The target was small ribosomal subunit protein bS6 from Synergistota: MRPYELVTILTADLEDPRSAAEELAEVLKSQGAEVEKVDLWGKRRLAYPISKKTEGVYVLYNFKQKPSMIKEMERVLRLKPQVMRHLVVARDEK

The starting design was a 64-residue minibinder: PRRIRASESDIDILASRPDDDGNTIIIFVLKSDPENMLRMRRRPSGEIIDAYGYEGSDVEVEFN

Structure prediction before any mutation:
């Protein structure tokens, strides 16, 4: 298990951004992740449009997961219509 | 990892927020590659303590 950060931009047309953020945390857990923090930054204007959207909801996650599972997690994230962008970053504790 | 040298004029900041340790987490893109988000952490002094792309090892940005 290695520490990671997940940065996401969710669609801004969500009625309940916190519930959407927690649902995504449950997806991570279902794949074996230990989710340590869900940090909802909130809705922000995008510097560049994504699919013609000018706003998005930023949510950051701190989690631990097996490195071998990261590619599958990202594949699942790419299928979620509410996830416009994602970035997985390994934390310094390698 | 790919290392990319950049200056502050080469990036666009998308969002930032303090972390629990008093550093600033900054989400940004290179102006030359705006489709790919990057993340850095900056001390209050301005020192960048890490700057990672995908999985931390794919892209590393060094500021001049």
């Amino acid at each position: 298990m290695r520490p990671y950060e997940l940065v996401t931009i969710l669609t801004a047309d969500l009625e309940d951004p916190r519930s959407a953020a927690e649902e995504l945390a449950e997806v991570l857990k279902s794949q074996g992740a230990e989710v340590e923090k869900v940090d909802l930054w909130g809705k922000r204007r995008l510097a560049y449009p994504i699919s013609k959207k000018t706003e998005g909801v930023y949510v950051l996650y701190n989690f631990k997961q097996k490195p071998s599972m990261i590619k599958e997690m990202e594949r699942v994230l790419r299928l979620k219509p509410q996830v416009m962008r994602h970035l997985v970053v390994a934390r310094d504790e390698k | 990892p790919r290392r990319i040298r950049a200056s502050e004029s080469d990036i666009d900041i998308l969002a930032s927020r303090p972390d629990d340790d008093g550093n600033t987490i900054i989400i940004f893109v290179l102006k030359s590659d705006p489709e790919n988000m990057l993340r850095m952490r900056r001390r209050p002094s301005g020192e960048i303590i890490d700057a990672y792309g995908y999985e931390g090892s794919d892209v590393e940005v060094e500021f001049n």

The site lay mainly on the target's β-sheet, where V7, I9, W41, L60, L87 and V89 offered nonpolar surface among the charged E5, K37, D39 and R85, with Y48 on an adjoining loop. All structures and binding outcomes described here were predicted by computation, and none was measured in an experiment.

The first variant, L38F/Y54D, changed a strand residue and a loop residue that both grazed target L87. It was expected to be a stronger binder and became the working design. F38 remained marginal, but D54 packed against target L87 and hydrogen-bonded to the V88 backbone, while binder E55 gained contact with target Y4 and V88. Better seating of the loop may have outweighed placing aspartate near the target's acidic E74, although the mutations were not separated.

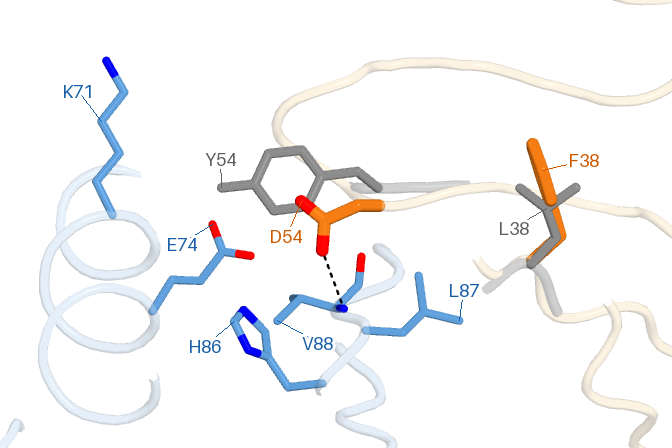
Y54D and L38F near target E74, L87 and V88, with old side chains gray, new ones orange and target residues blue. Throughout, dashed lines are the polar contacts of just the one model drawn; a bond that most other predictions lack is treated as absent in the text.

R17W/V29W replaced an arginine that paired with target D39, hydrogen-bonded to the L40 backbone and lay against W41, along with a valine touching target Y48. A much weaker binder was expected, and no reliable binding arrangement emerged. Tryptophan could not preserve the salt bridge, and either large ring may have crowded the interface.

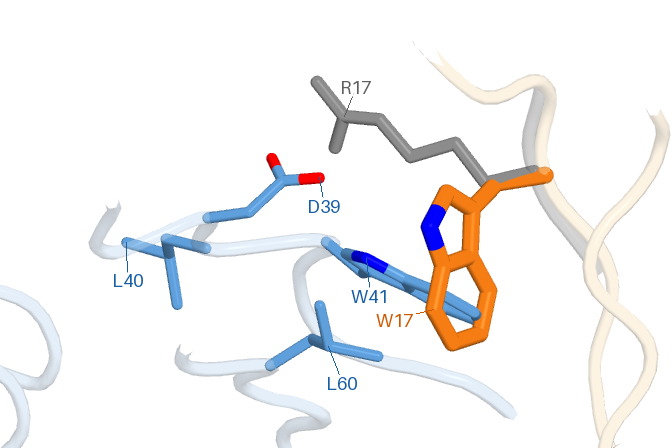
R17W, overlaid on the earlier design's pose, with target D39, L40, W41 and L60.

In D20Y/G53L, the original aspartate formed a salt bridge with target K37, and the glycine skimmed target L87, V88 and V89. The variant was expected to bind far more weakly and could not be placed with confidence. Loss of the charge pair or of glycine's backbone freedom could have been responsible.

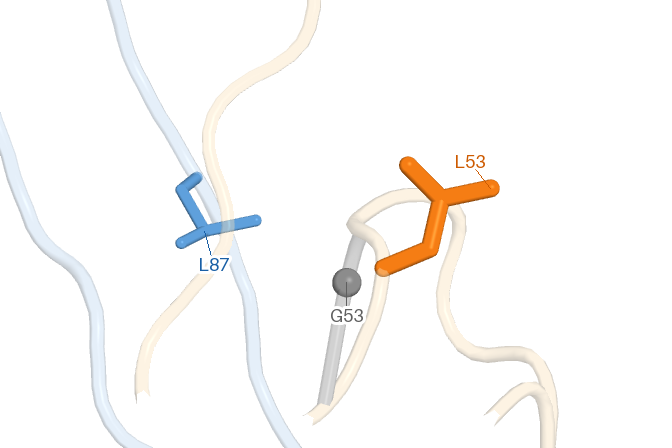
G53L beside target L87.

E35D/E55D shortened two loop glutamates. E35 had a backbone hydrogen bond with target R85, while E55 rested on target Y4 and V88 and bonded to the latter backbone to backbone. The expectation was a much weaker binder, with no dependable pose. Since charge was conserved, side-chain reach or loop geometry probably mattered.

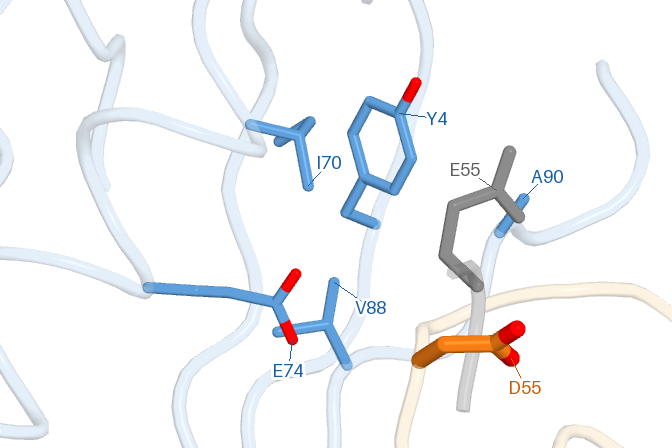
E55D, overlaid on the earlier design's pose, with target Y4, I70, E74 and V88.

L14W/M37D altered a leucine against target A47 and Y58 and a methionine nestled among target I9, R85, H86 and L87. This variant was expected to be a far weaker binder, and its placement was uncertain. A carboxylate would poorly replace methionine's nonpolar packing, though tryptophan's bulk may also have contributed.

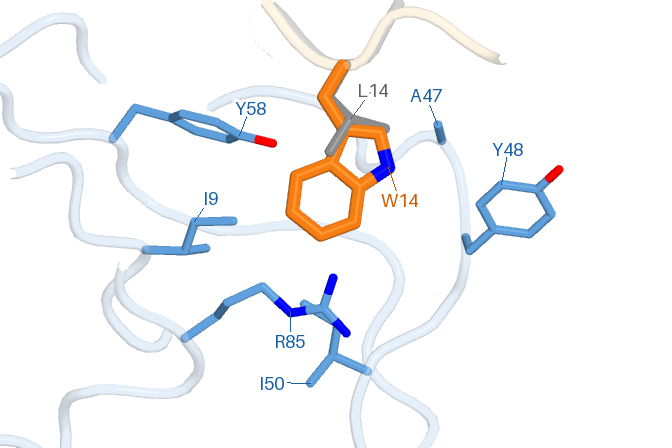
L14W among target I9, A47, Y48 and Y58.

L14I/I27L exchanged the same leucine, and an isoleucine touching target V7 and W41, for their isomers. Much weaker binding was expected, and the complex had no well-defined arrangement. With size unchanged, the result suggested that branching mattered at one or both strand positions.

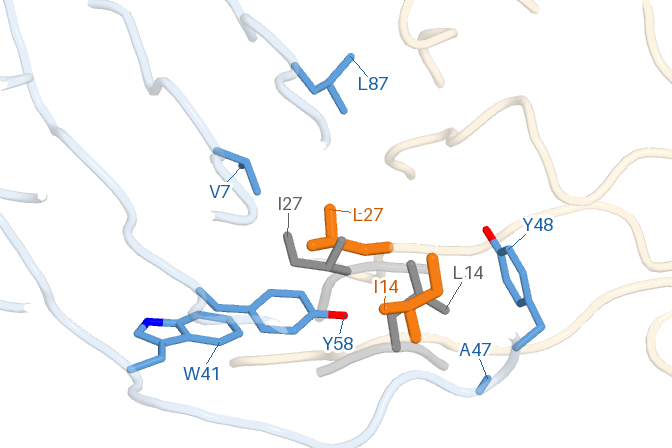
I27L and L14I with target V7, W41, A47 and Y58.

L14F/R17Y put aromatic rings in place of the leucine by target A47 and Y58 and the arginine paired with target D39. It was expected to be a much weaker binder. No trustworthy contacts could be assigned, but a lost salt bridge or a poor fit at position 14 would agree with the earlier variants.

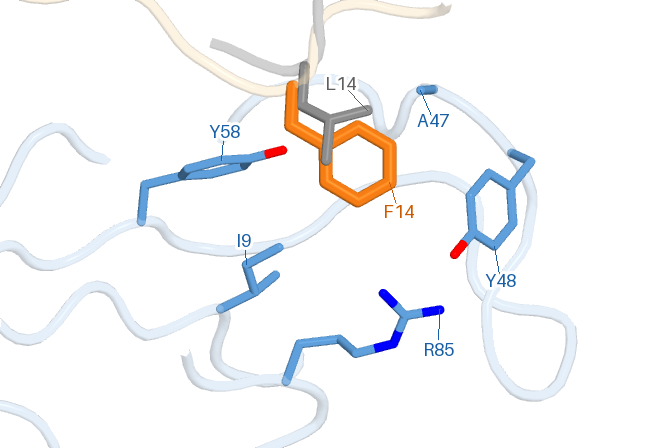
L14F near target I9, A47, Y48 and Y58.

E8L/R17K changed a loop glutamate without lasting target contact and the arginine that engaged target D39, L40 and W41. Expected to be a stronger binder, it became the working design. K17 kept the salt bridge and the packing on target W41 but lacked the backbone hydrogen bond, and L8 made no steady contact. Retaining the positive charge probably made the exchange tolerable, but the contacts did not explain the gain.

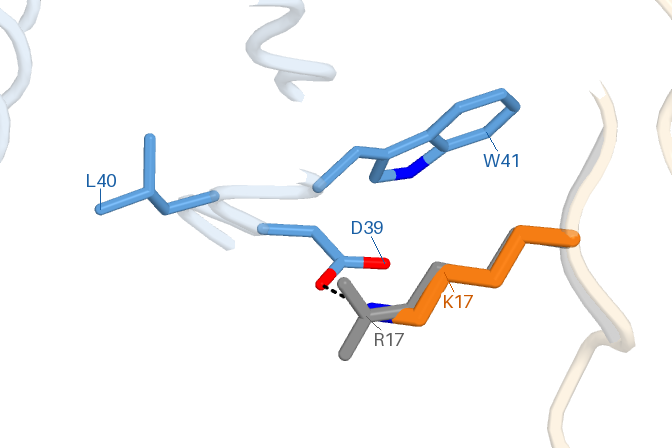
R17K with target D39, L40 and W41.

S16I/D54Y replaced a serine that brushed target W41 and R44 and the aspartate held against target L87 and V88. A far weaker binder was expected. I16 stayed peripheral, Y54 lost the backbone hydrogen bond, and binder E55 no longer packed on target Y4 and V88. This reversal of the first variant's contacts pointed toward position 54.

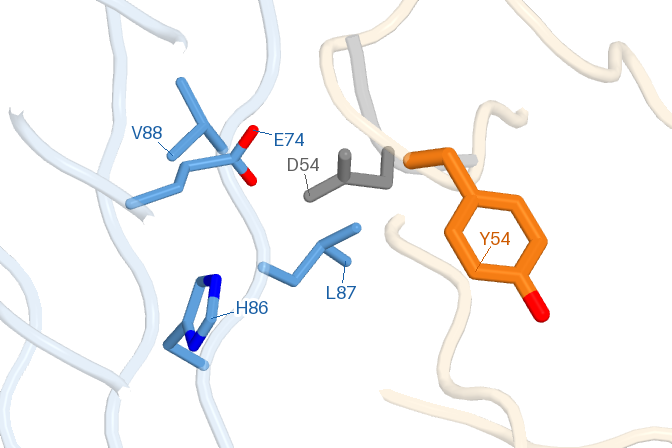
D54Y beside target E74, H86, L87 and V88.

R41F/D54H changed that aspartate again, together with an arginine then only grazing target D92. The variant was expected to be a weaker binder. F41 found no steady partner. H54 hydrogen-bonded to target E74 but gave up L87 and V88, and the binder's backbone bonds to target R85 disappeared. Removing the like-charge pairing apparently did not repay these losses.

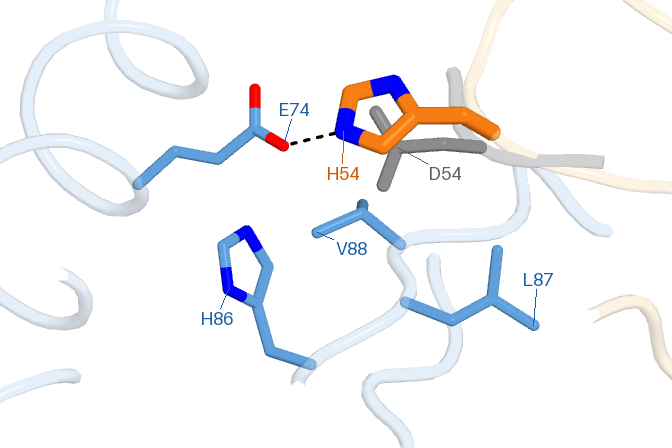
D54H beside target E74, H86, L87 and V88.

A6V/G56S involved a first-strand alanine and a loop glycine, neither in steady contact with the target. A stronger binder was expected, and both mutations entered the working design. V6 still had no partner and S56 just reached target E74. Binder D50 lost its unfavorable proximity to target D92, while backbone bonds to target R85 were also lost. The contacts gave no clear explanation, though valine's preference for strands may have helped.

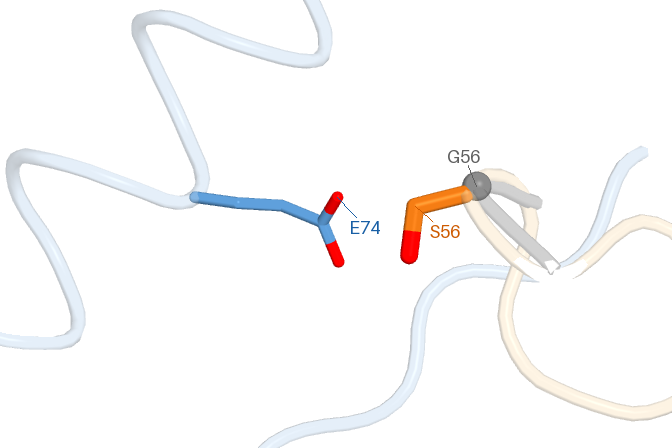
G56S near target E74.

K31L/F38S altered residues lightly touching target Y48 and L87, respectively. It was expected to bind much more weakly. Both light contacts persisted, yet binder D54 lost its bond to target V88, and binder E55 lost its salt bridge to target R2 and its packing on Y4. A large nonpolar residue at position 38 may have supported that loop indirectly.

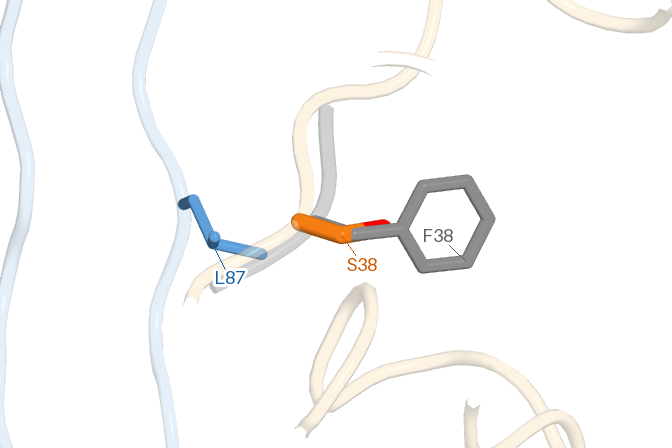
F38S beside target L87.

K17R/F38L restored two starting residues, replacing the lysine paired with target D39 and the phenylalanine bordering target L87. An about equally strong binder was expected, so the working design was kept. R17 retained the salt bridge, though close to the target's positive R44, and L38 remained marginal. Both positions seemed to accept these similar side chains.

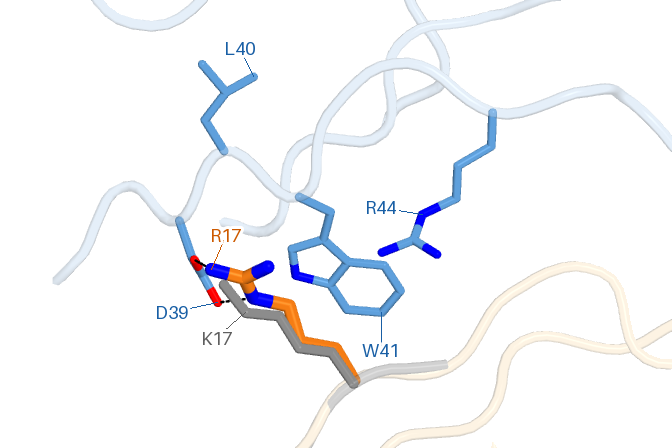
K17R with target D39, L40, W41 and R44.

N36H/D54Y changed a loop asparagine with no regular target partner and the aspartate bonded to target V88. The result was expected to be a much weaker binder. H36 and Y54 only brushed target Y48 and L87, respectively, and binder E55 lost its hold on target R2, Y4 and I70. Tyrosine again appeared to unsettle its neighbor.

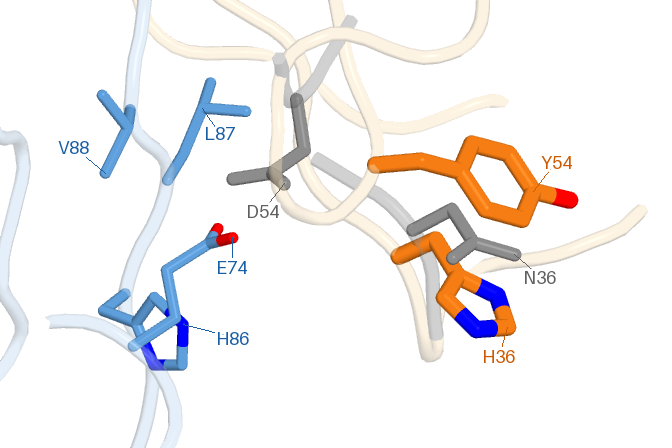
D54Y and N36H, with target E74, H86, L87 and V88.

R39Y/D54Y combined the same loop mutation with replacement of an arginine that paired with target E5 and lay on V89. Far weaker binding was expected. Y39 kept both partners, with a hydrogen bond replacing the salt bridge, while Y54 lacked the bond to target V88 and binder E55 shed the same contacts as before. The recurring loop disruption left the effect of Y39 unclear.

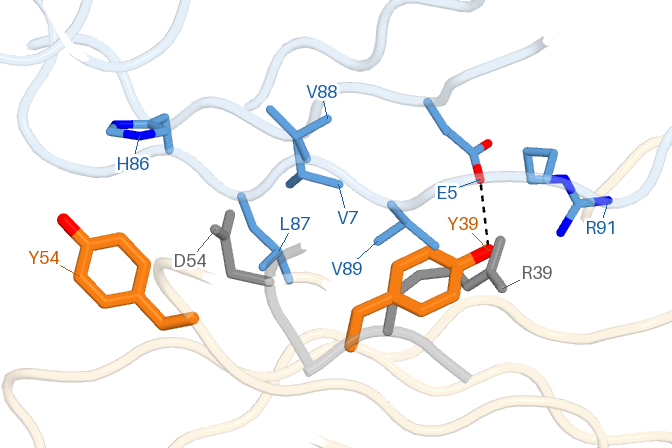
R39Y and D54Y with target E5, L87, V88 and V89.

M37F/Y52R replaced the methionine among target I9, R85, H86 and L87 and a tyrosine resting on target V89. It was expected to be a weaker binder. F37 kept all of those partners except H86, and R52 still touched target V89 but approached the positive R2. A less adaptable ring, charge repulsion or both may have been the cost.

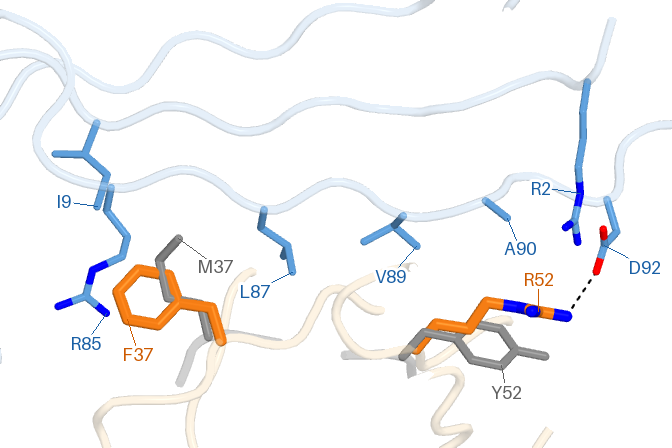
M37F and Y52R with target R2, I9, R85, L87 and V89.

A15W/V29L enlarged an alanine against target W41 and Y58 and the valine against target Y48. A much weaker binder was expected. L29 kept its partner, but W15 retained only target W41, which lost contact with binder I25 and I27. The salt bridge from binder D20 to target K37 also broke. The added tryptophan probably wedged the surfaces apart.

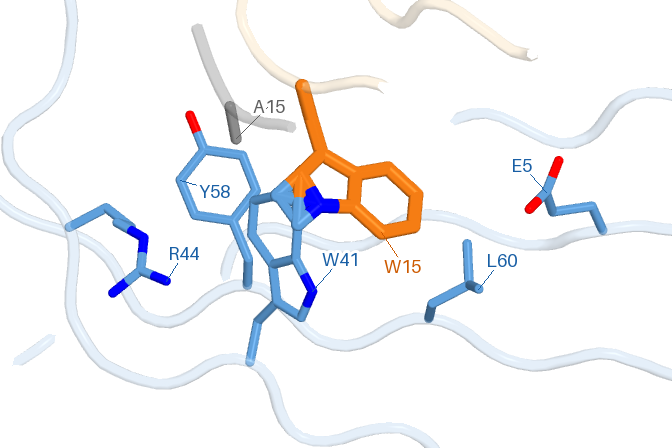
A15W among target W41, R44, Y58 and L60.

The best design overall carried A6V/E8L/R17K/L38F/Y54D/G56S and was expected to be a far stronger binder than the start, with a confidently predicted interface: PRRIRVSLSDIDILASKPDDDGNTIIIFVLKSDPENMFRMRRRPSGEIIDAYGDESSDVEVEFN

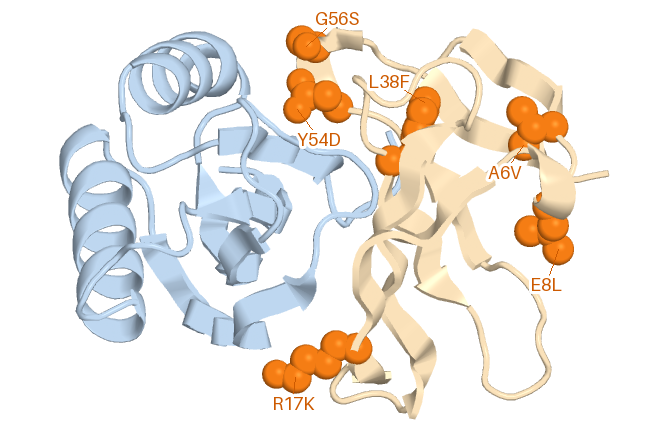
The final complex, with the target pale blue, the binder pale orange and side chains that differ from the start as orange spheres.

The predictions favored a closely fitted nonpolar center, with binder A15, I25 and I27 around target W41, a flexible M37 against target I9 and L87, and Y52 on target V89. Binder D12, V29 and P34 met target Y48. Complementary charges surrounded this center: binder K17, D20, E35 and R39 paired with target D39, K37, R85 and E5, respectively, and arginine also served at position 17. In the binder's late loop, the preferred pair was D54, bonded to the backbone of target V88, and E55, reaching target R2, Y4, I70 and K94.

The predictions disfavored aromatic residues at binder positions 14, 15, 17 and 54, altered branching at 14 and 27, shorter acids at 35 and 55, replacement of M37, and serine in place of phenylalanine or leucine at 38. Because every mutation came with a second, these preferences remained inferences, best supported where a pattern recurred, as with the positive charge at 17 and the aspartate at 54.